Design review: a minibinder against HlyU

The target is the transcriptional activator HlyU from an unclassified Anderseniella, and the sequence used here may be just one domain of it. The site spans a hydrophobic helical patch near the N terminus, a strand with its adjoining loop, and the polar face of a helix near the C terminus. The structures are computed, and every effect on binding is a prediction drawn from them, not a measurement.

Target sequence: MSGFFSKLFGGGGEKSAPAFETETYKGYVIEPRPKGTSGTYNIAGSIRKDGDPDGPSHDFIRADTFTSTEEAARFSIIKAKQIIDQQGDRLLK

Starting binder sequence: SLKKLFKYVIKIIIEDLQDQILMIKDEKSEYRYYRRKLIEAILRPKKNRNKKLVKYYKRKAQYAKKKIKALKKQLKQKIKFYYKIVKIFIKLLQ

Predicted structure:
């Protein structure tokens, strides 16, 4: 089933999961925001510099999915840490 | 009303396309990272080359490249599909 039809007929059914706890890592704040509905949640989130809430963010979304929002949020944090390690100072240009 | 529904449909389409473009951008960043790590690993002197690490970076880069190709193909398919939907709404609103 296409995500388009799910969004259209859900009437906001793609509404984000409940707010998940943020996590700090190497001077960045990670906000997991898994995206999806009904047992199919994409890894997603944002990364900002710690102490700079109004500053630039690095937003990401992956094609990888999980069956629960809690699992997707956990792996969103894991992916975000990988992105921070890979990009370093280039992350928030 | 039909106009209200059309505006909502356009919003959904834009968000979906933006997500798809972001997925492609993220995979390109993965590819560039692993390609660079692969090149660094290959350029070590042959006696000091870690073959397991070369194989790992090669697999990761190839996987990212395959995902980019698939996501771009999906983006093209989505654009064709959404174009048809928008055409239908425009015709209905005339």
């Amino acid at each position: 089933m296409s995500g388009f039809f799910s969004k259209l007929f859900g009437g906001g059914g793609e509404k984000s999961a409940p707010a998940f706890e943020t996590e700090t890592y190497k001077g960045y704040v990670i906000e997991p925001r898994p995206k999806g509905t009904s047992g199919t949640y994409n890894i997603a989130g944002s990364i900002r510099k710690d102490g700079d809430p109004d500053g630039p963010s690095h937003d990401f979304i992956r094609a990888d999915t999980f069956t629960s929002t809690e699992e997707a949020a956990r792996f969103s944090i894991i992916k975000a840490k990988q992105i921070i390690d890979q990009q370093g100072d280039r992350l928030l240009k | 009303s039909l106009k209200k529904l059309f505006k909502y449909v356009i919003k959904i389409i834009i968000e979906d396309l933006q997500d798809q473009i972001l997925m492609i951008k993220d995979e390109k960043s993965e590819y560039r990272y692993y390609r660079r790590k692969l090149i660094e690993a290959i350029l070590r002197p042959k006696k000091n080359r870690n073959k397991k690490l070369v194989k790992y970076y090669k697999r990761k880069a190839q996987y990212a490249k395959k995902k980019i190709k698939a996501l771009k193909k999906q983006l093209k398919q989505k654009i064709k599909f959404y174009y048809k939907i928008v055409k239908i709404f425009i015709k209905l609103l005339q």

The binder has 94 residues, and its first helix makes most of the contacts. Early in that helix, Tyr8, Val9, Ile12 and Ile13 cover the target patch formed by Phe4, Lys7 and Leu8, helped by Phe81, Tyr82 and Ile85 from the second helix. In the middle, binder Leu22, Met23 and Asp26 lie along target residues Asp59 to Ala63, and farther on binder Tyr33 rests against target Gln86. Binder Asp16, Asp19, Glu27 and Glu30 form salt bridges with target Lys7, Lys35, Arg62 and Lys79, respectively. All changes below are in the binder, and each mutant is built on and compared with the best design so far.

What Ile85Asn does, basically, is leave predicted binding as it was. The isoleucine, in the second helix, sits against target Phe4, whereas the polar asparagine finds no lasting partner. Binder Val9 and Phe81 also lose touch with Phe4. Other residues still cover that ring, which may explain the tolerance. The starting design stays in place.

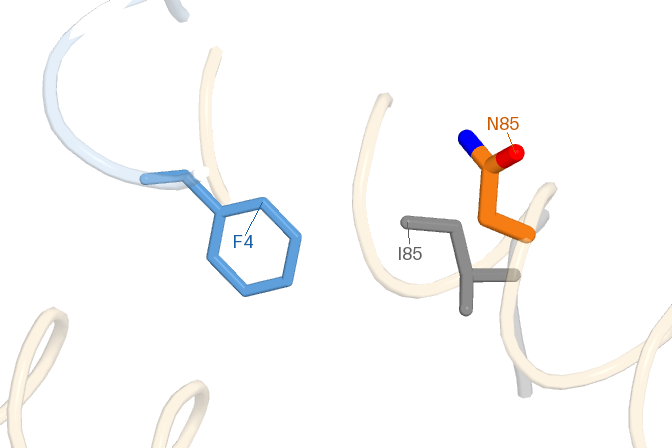
Ile85Asn beside target Phe4, with the old side chain in gray, the new one in orange and target residues in blue. Here and below, any dashes link polar atoms that lie close in one sampled model; the description keeps to bonds found in a majority of the models.

Asp19Pro/Met23Asn/Glu30Leu, compared with the best design so far, produces far looser predicted binding. The mutant cannot be placed reliably on the target. It gives up the acids that pair with target Lys35 and Lys79, along with a methionine lying across target Ile61, Arg62 and Ala63. Proline may also distort the first helix. Any of these could be responsible, and none is kept.

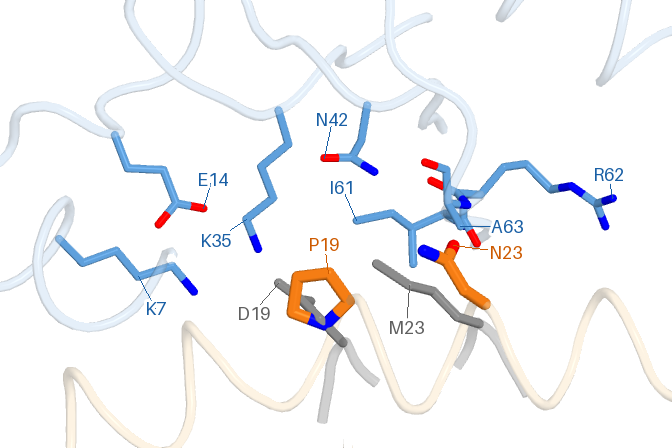
Met23Asn and Asp19Pro overlaid on the earlier pose, near target Lys35, Ile61, Arg62 and Ala63.

The predicted outcome of Glu30Arg/Arg36Ile/Tyr82Phe is a large loss of binding, with no dependable bound arrangement. Position 30 now offers a positive charge to target Lys79, its former salt-bridge partner. The other two changes look gentler: one removes a positive charge near target Arg90, and the other preserves an aromatic ring for target Phe4. The charge reversal is the likeliest cause, though it is not tested alone.

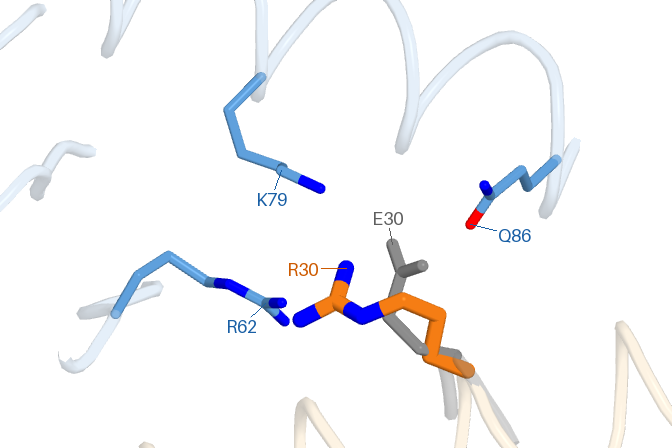
Glu30Arg overlaid on the earlier pose, with target Arg62, Lys79 and Gln86.

Here's my read on Asp26Asn: a gain in predicted affinity. Both side chains lie against target Phe60 and hydrogen-bond to the backbone of target Ile61, so the contacts alone do not explain it. A neutral amide may be easier to bury against a strand than a carboxylate, and it can donate hydrogen bonds as well as accept them. This mutant becomes the best design so far.

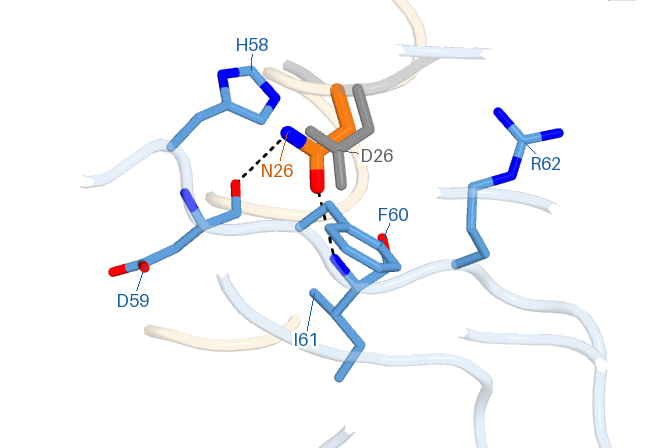
Asp26Asn alongside the target segment from His58 to Arg62.

For engagement of the target, the modeled outcome of Met23Arg/Ser29Glu is a large loss. No convincing complex emerges. The methionine had covered target Ile61, Arg62 and Ala63, and an arginine there would bring like charge toward Arg62. The serine only grazed target Gln87, which makes position 23 the stronger suspect, although the longer glutamate could contribute. Both changes are dropped.

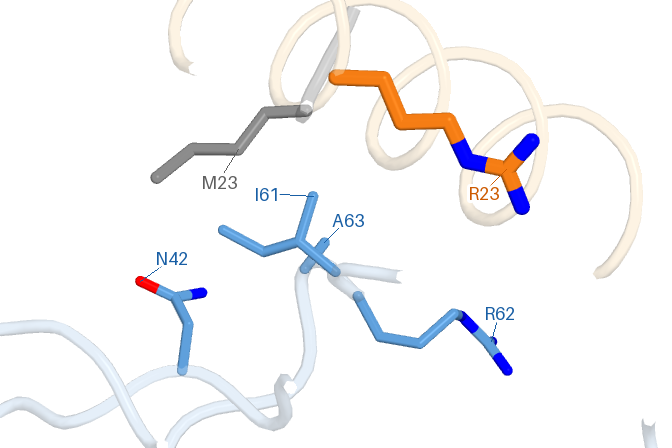
Met23Arg with target Asn42, Ile61, Arg62 and Ala63.

What Glu27Tyr/Ser29Gln does is sharply reduce predicted binding. The binder's position on the target again becomes uncertain. Tyrosine cannot reproduce the salt bridge from Glu27 to target Arg62, and glutamine adds length where serine made only a light contact with target Gln87. Losing the charge pair is a reasonable explanation, but the two effects cannot be separated.

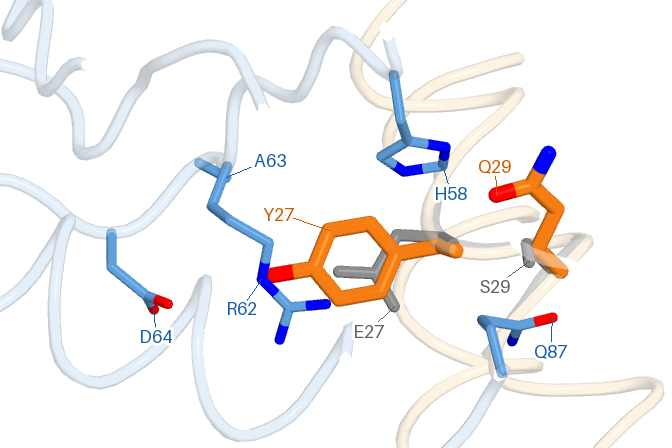
Glu27Tyr and Ser29Gln overlaid on the earlier pose, near target His58, Arg62, Asp64 and Gln87.

Leu5Phe/Ser29Asp/Ala64Ser, set against the best design so far, produces tighter predicted binding. Phenylalanine rests firmly on target Leu8, which leucine only brushed. Asp29 lightly touches target His58 and Gln87, while position 64 has no regular target contact before or after. Elsewhere, binder Ile13 picks up contact with target Phe4, and binder Lys67 loses a salt bridge to target Asp64. Fuller coverage of the hydrophobic patch may be the benefit, but the credit belongs to the set. All three changes are carried forward.

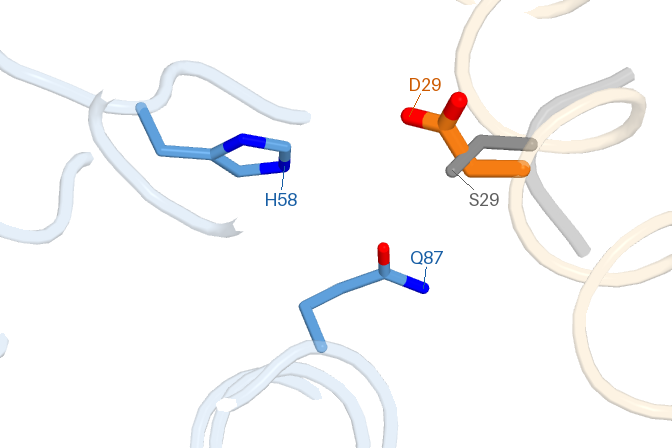
Ser29Asp beside target His58 and Gln87.

The outcome of Ile10Leu/Ile12Val is no real change in predicted binding. Position 10 makes no consistent contact with either side chain. At position 12, isoleucine reaches target Phe4, Lys7 and Leu8, while the shorter valine reaches only Phe4. Binder Val9 now settles on target Leu8 and binder Tyr8 hydrogen-bonds to its backbone, perhaps making up the difference. The pair is not retained.

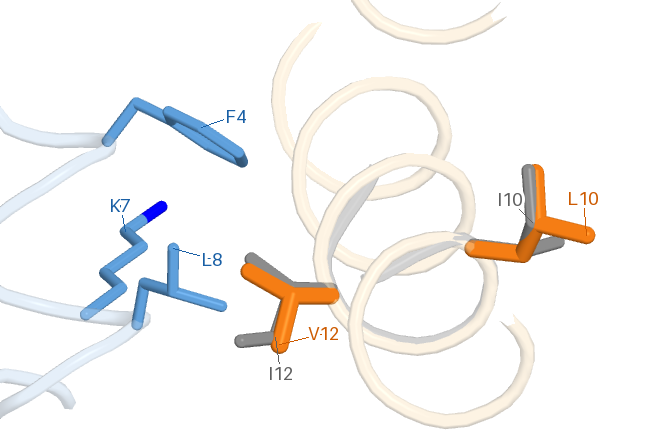
Ile12Val and Ile10Leu, shown with target Phe4, Lys7 and Leu8.

My read on Val9Thr/Ile12Val/Lys66Arg is that it probably makes no real difference to modeled affinity. Threonine sits more closely on target Phe4 and Leu8 than Val9 did, while Val12 keeps target Phe4 and Lys7 but lets go of Leu8. Binder Phe5 gains target Phe9, and position 66 remains without a steady partner. The contacts seem to be redistributed to little net effect, and the best design so far stands.

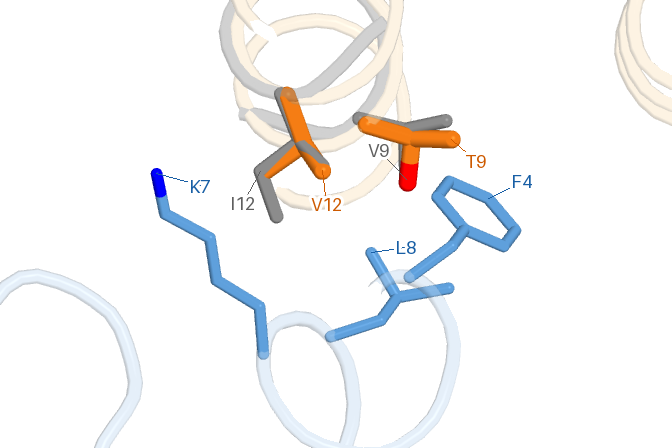
Ile12Val and Val9Thr at target Phe4, Lys7 and Leu8.

With Val9Thr alone, predicted engagement of the target is essentially unchanged. Threonine, similar in shape to valine but carrying a hydroxyl, again turns glancing contacts with target Phe4 and Leu8 into firmer ones. Binder Ile12 meanwhile loses target Leu8, so the gain at one position may be offset at its neighbor. Valine stays.

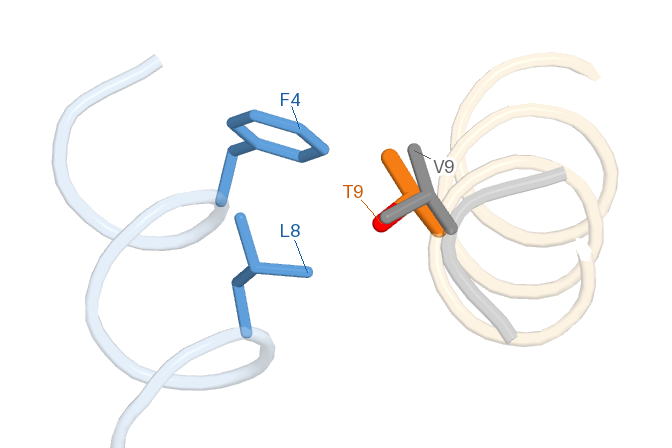
Val9Thr beside target Phe4 and Leu8.

What Ile12Val/Leu71Tyr does, basically, is boost predicted binding. Val12 holds target Phe4 and Lys7, and binder Val9 takes over on target Leu8. In the second helix, Tyr71 just reaches target Ala63, where leucine had no steady contact. Binder Arg36 also comes to rest against target Arg90, while binder Met23 loses target Ile61. The earlier mutants containing Ile12Val were neutral, which points toward the tyrosine or the combination, but so light a contact is an incomplete explanation. Both changes join the best design so far.

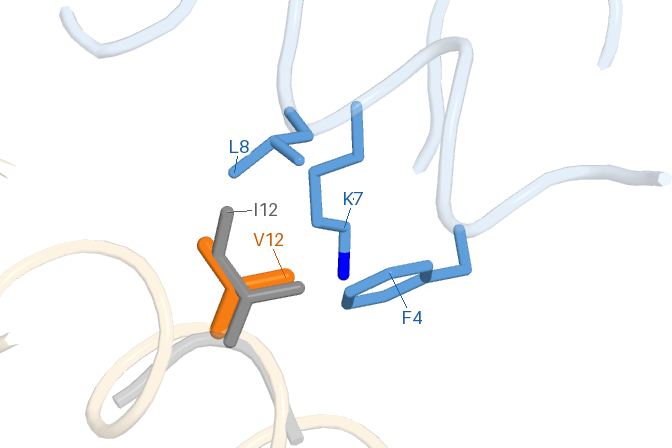
Ile12Val with target Phe4, Lys7 and Leu8.

Asn26Val, compared with the best design so far, produces much looser predicted binding. By this stage the asparagine hydrogen-bonds to the backbone of both target Asp59 and Ile61. Valine keeps the contact with target Phe60 but has no side-chain group to make either bond. Binder Met23 regains target Ile61, and binder Arg36 slips off target Arg90. Together with Asp26Asn, this suggests that the strand needs a hydrogen-bonding partner here, preferably a neutral one. Asn26 stays.

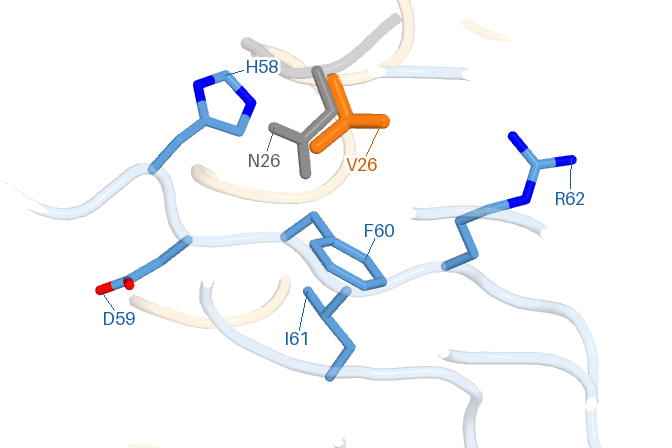
Asn26Val against target His58, Asp59, Phe60, Ile61 and Arg62.

The predicted outcome of Tyr8Arg is no real change in binding to the target. Like tyrosine, arginine lies against target Leu8 and hydrogen-bonds to the backbone of target Lys7, and it adds a bond to the Leu8 backbone. A long side chain with a hydrogen-bond donor at its tip seems sufficient, with or without a ring. The tyrosine is retained.

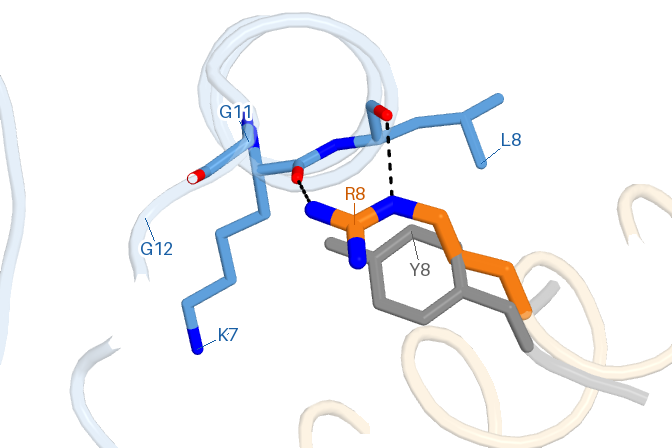
Tyr8Arg near target Lys7, Leu8, Gly11 and Gly12.

Here's my read on Leu22Lys/Ile85Val: a loss in predicted affinity. Lysine covers the same target residues as leucine, Asp59, Phe60 and Ile61. Val85 sits more snugly on target Phe4 than the isoleucine now does, and binder Met23 recovers target Ile61, so lost contacts do not account for the result. Since position 85 tolerated asparagine earlier, I suspect the cost of putting a charge against the largely hydrophobic strand surface. Neither change is kept.

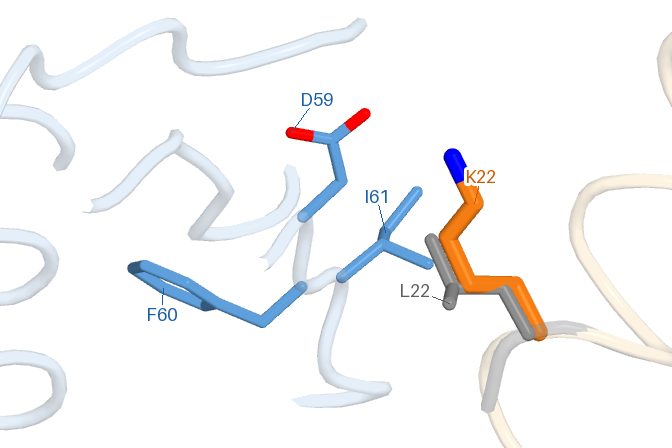
Leu22Lys over target Asp59, Phe60 and Ile61.

For engagement of the target, Glu30Asp/Arg36Gln/Lys67Ser is a predicted loss. Asp30 keeps the salt bridge to target Lys79 and adds one to target Arg62. Gln36 and Ser67 remove positive charges near target Arg90 and Arg62, respectively, but neither makes a steady contact, and binder Arg32 now lies near Arg90. The charge pairing looks better on paper and does not explain the decline. Losing the contact between Arg36 and Arg90, or shortening the acid, might. The set is discarded.

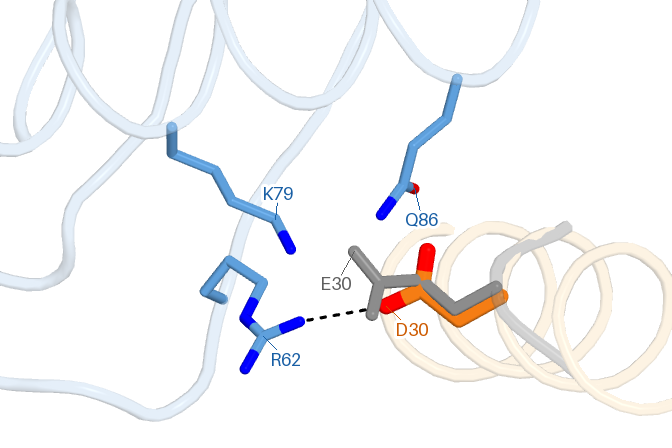
Glu30Asp among target Arg62, Lys79 and Gln86.

What Asp19Thr/Glu30Asp does is reduce predicted binding. Threonine still touches target Ile61 but replaces the salt bridge to target Lys35 with a hydrogen bond. This time Asp30 pairs with target Arg62 and gives up Lys79. Two original charge pairs are therefore gone, and either loss could matter. Both mutants containing Asp30 fare worse, which hints that glutamate's extra reach is useful, and the original acids stay.

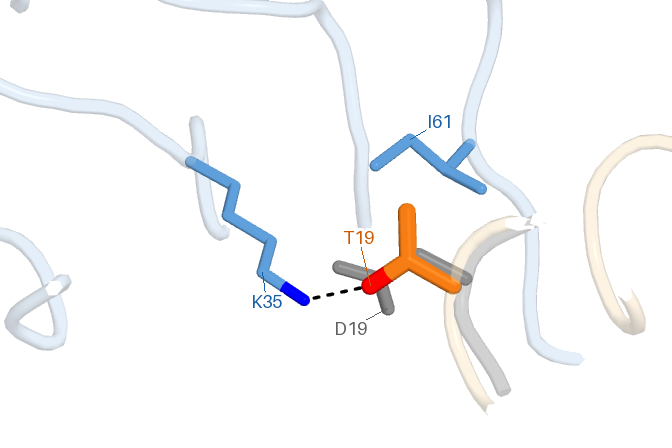
Asp19Thr beside target Lys35 and Ile61.

Lys11Gln/Tyr33Thr/Arg36Asp, measured up against the best design so far, is predicted to bind far more loosely. Gln11 removes a like charge near target Lys15 without gaining a partner. Thr33 still touches target Gln86, though with a much smaller side chain. Asp36 might be expected to attract target Arg90, yet it forms no lasting contact. Binder Met23 regains target Ile61. Reduced packing at positions 33 and 36 may be the problem, as may the weaker helix preference of threonine and aspartate. None of the changes is adopted.

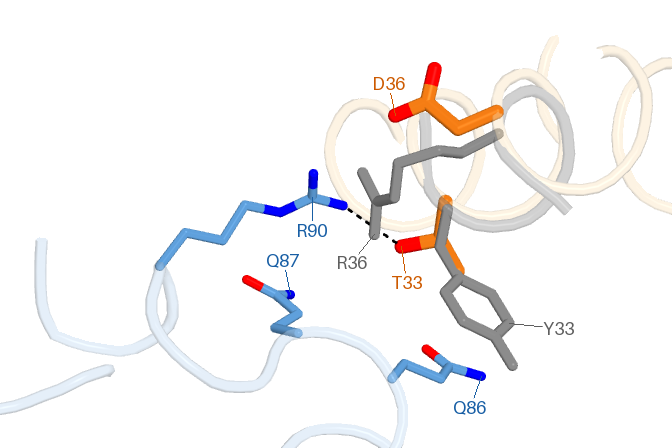
Tyr33Thr and Arg36Asp with target Gln86, Gln87 and Arg90.

The outcome of Glu27His/Tyr33Arg/Arg36Glu is a large loss of predicted binding. The mutant has no reliable placement, so its new contacts are unknown. It removes the acid paired with target Arg62, the ring against target Gln86 and the arginine against target Arg90. Each of these positions has been altered in another poorly performing mutant, but never by itself. This set is also left out.

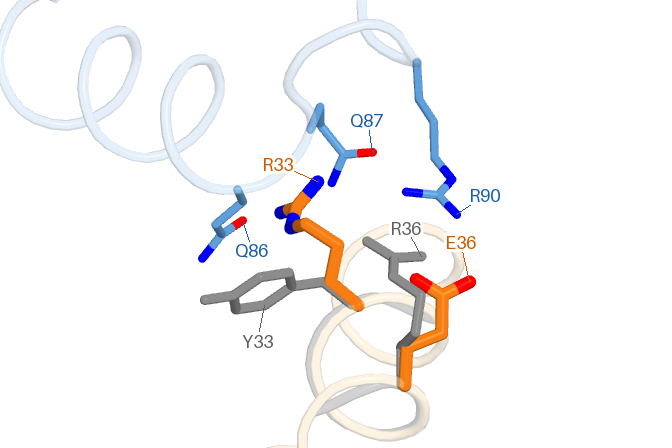
Arg36Glu and Tyr33Arg overlaid on the earlier pose, near target Gln86, Gln87 and Arg90.

The best design overall carries Leu5Phe/Ile12Val/Asp26Asn/Ser29Asp/Ala64Ser/Leu71Tyr. It is predicted to bind far better than the starting design, and its interface is modeled with confidence.

Final binder sequence: SLKKFFKYVIKVIIEDLQDQILMIKNEKDEYRYYRRKLIEAILRPKKNRNKKLVKYYKRKAQYSKKKIKAYKKQLKQKIKFYYKIVKIFIKLLQ

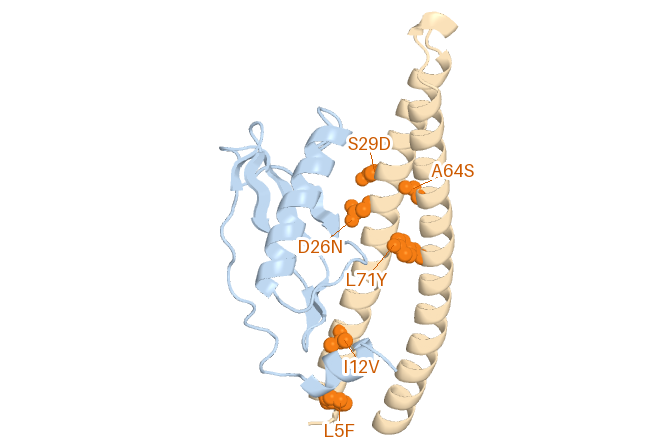
The whole final complex, with the target in pale blue, the binder in pale orange and side chains that differ from the start as orange spheres.

The predictions most clearly favor a small, neutral hydrogen-bonding side chain at binder position 26, facing the backbone of target Asp59 and Ile61. Single changes put asparagine ahead of aspartate and far ahead of valine. On evidence from combined changes, they also favor hydrophobic Leu22 and Met23 along the same segment, with acids at binder positions 19, 27 and 30 for target Lys35, Arg62 and Lys79.

The target's Phe4 and Leu8 patch suits broad hydrophobic coverage, supplied by binder Phe5, Tyr8, Val9, Val12, Ile13, Phe81 and Tyr82, and the models tolerate some polarity at positions 8, 9 and 85. At the other end of the site, they favor keeping binder Tyr33 against target Gln86 and Arg36 against target Arg90. Binder Tyr34 also hydrogen-bonds to Gln86 in the final model. The predictions argue against proline within the first helix, positive charge at positions 22, 23 or 30, and replacing Arg36 merely because it faces another arginine, although each of those warnings comes from mutants with several changes.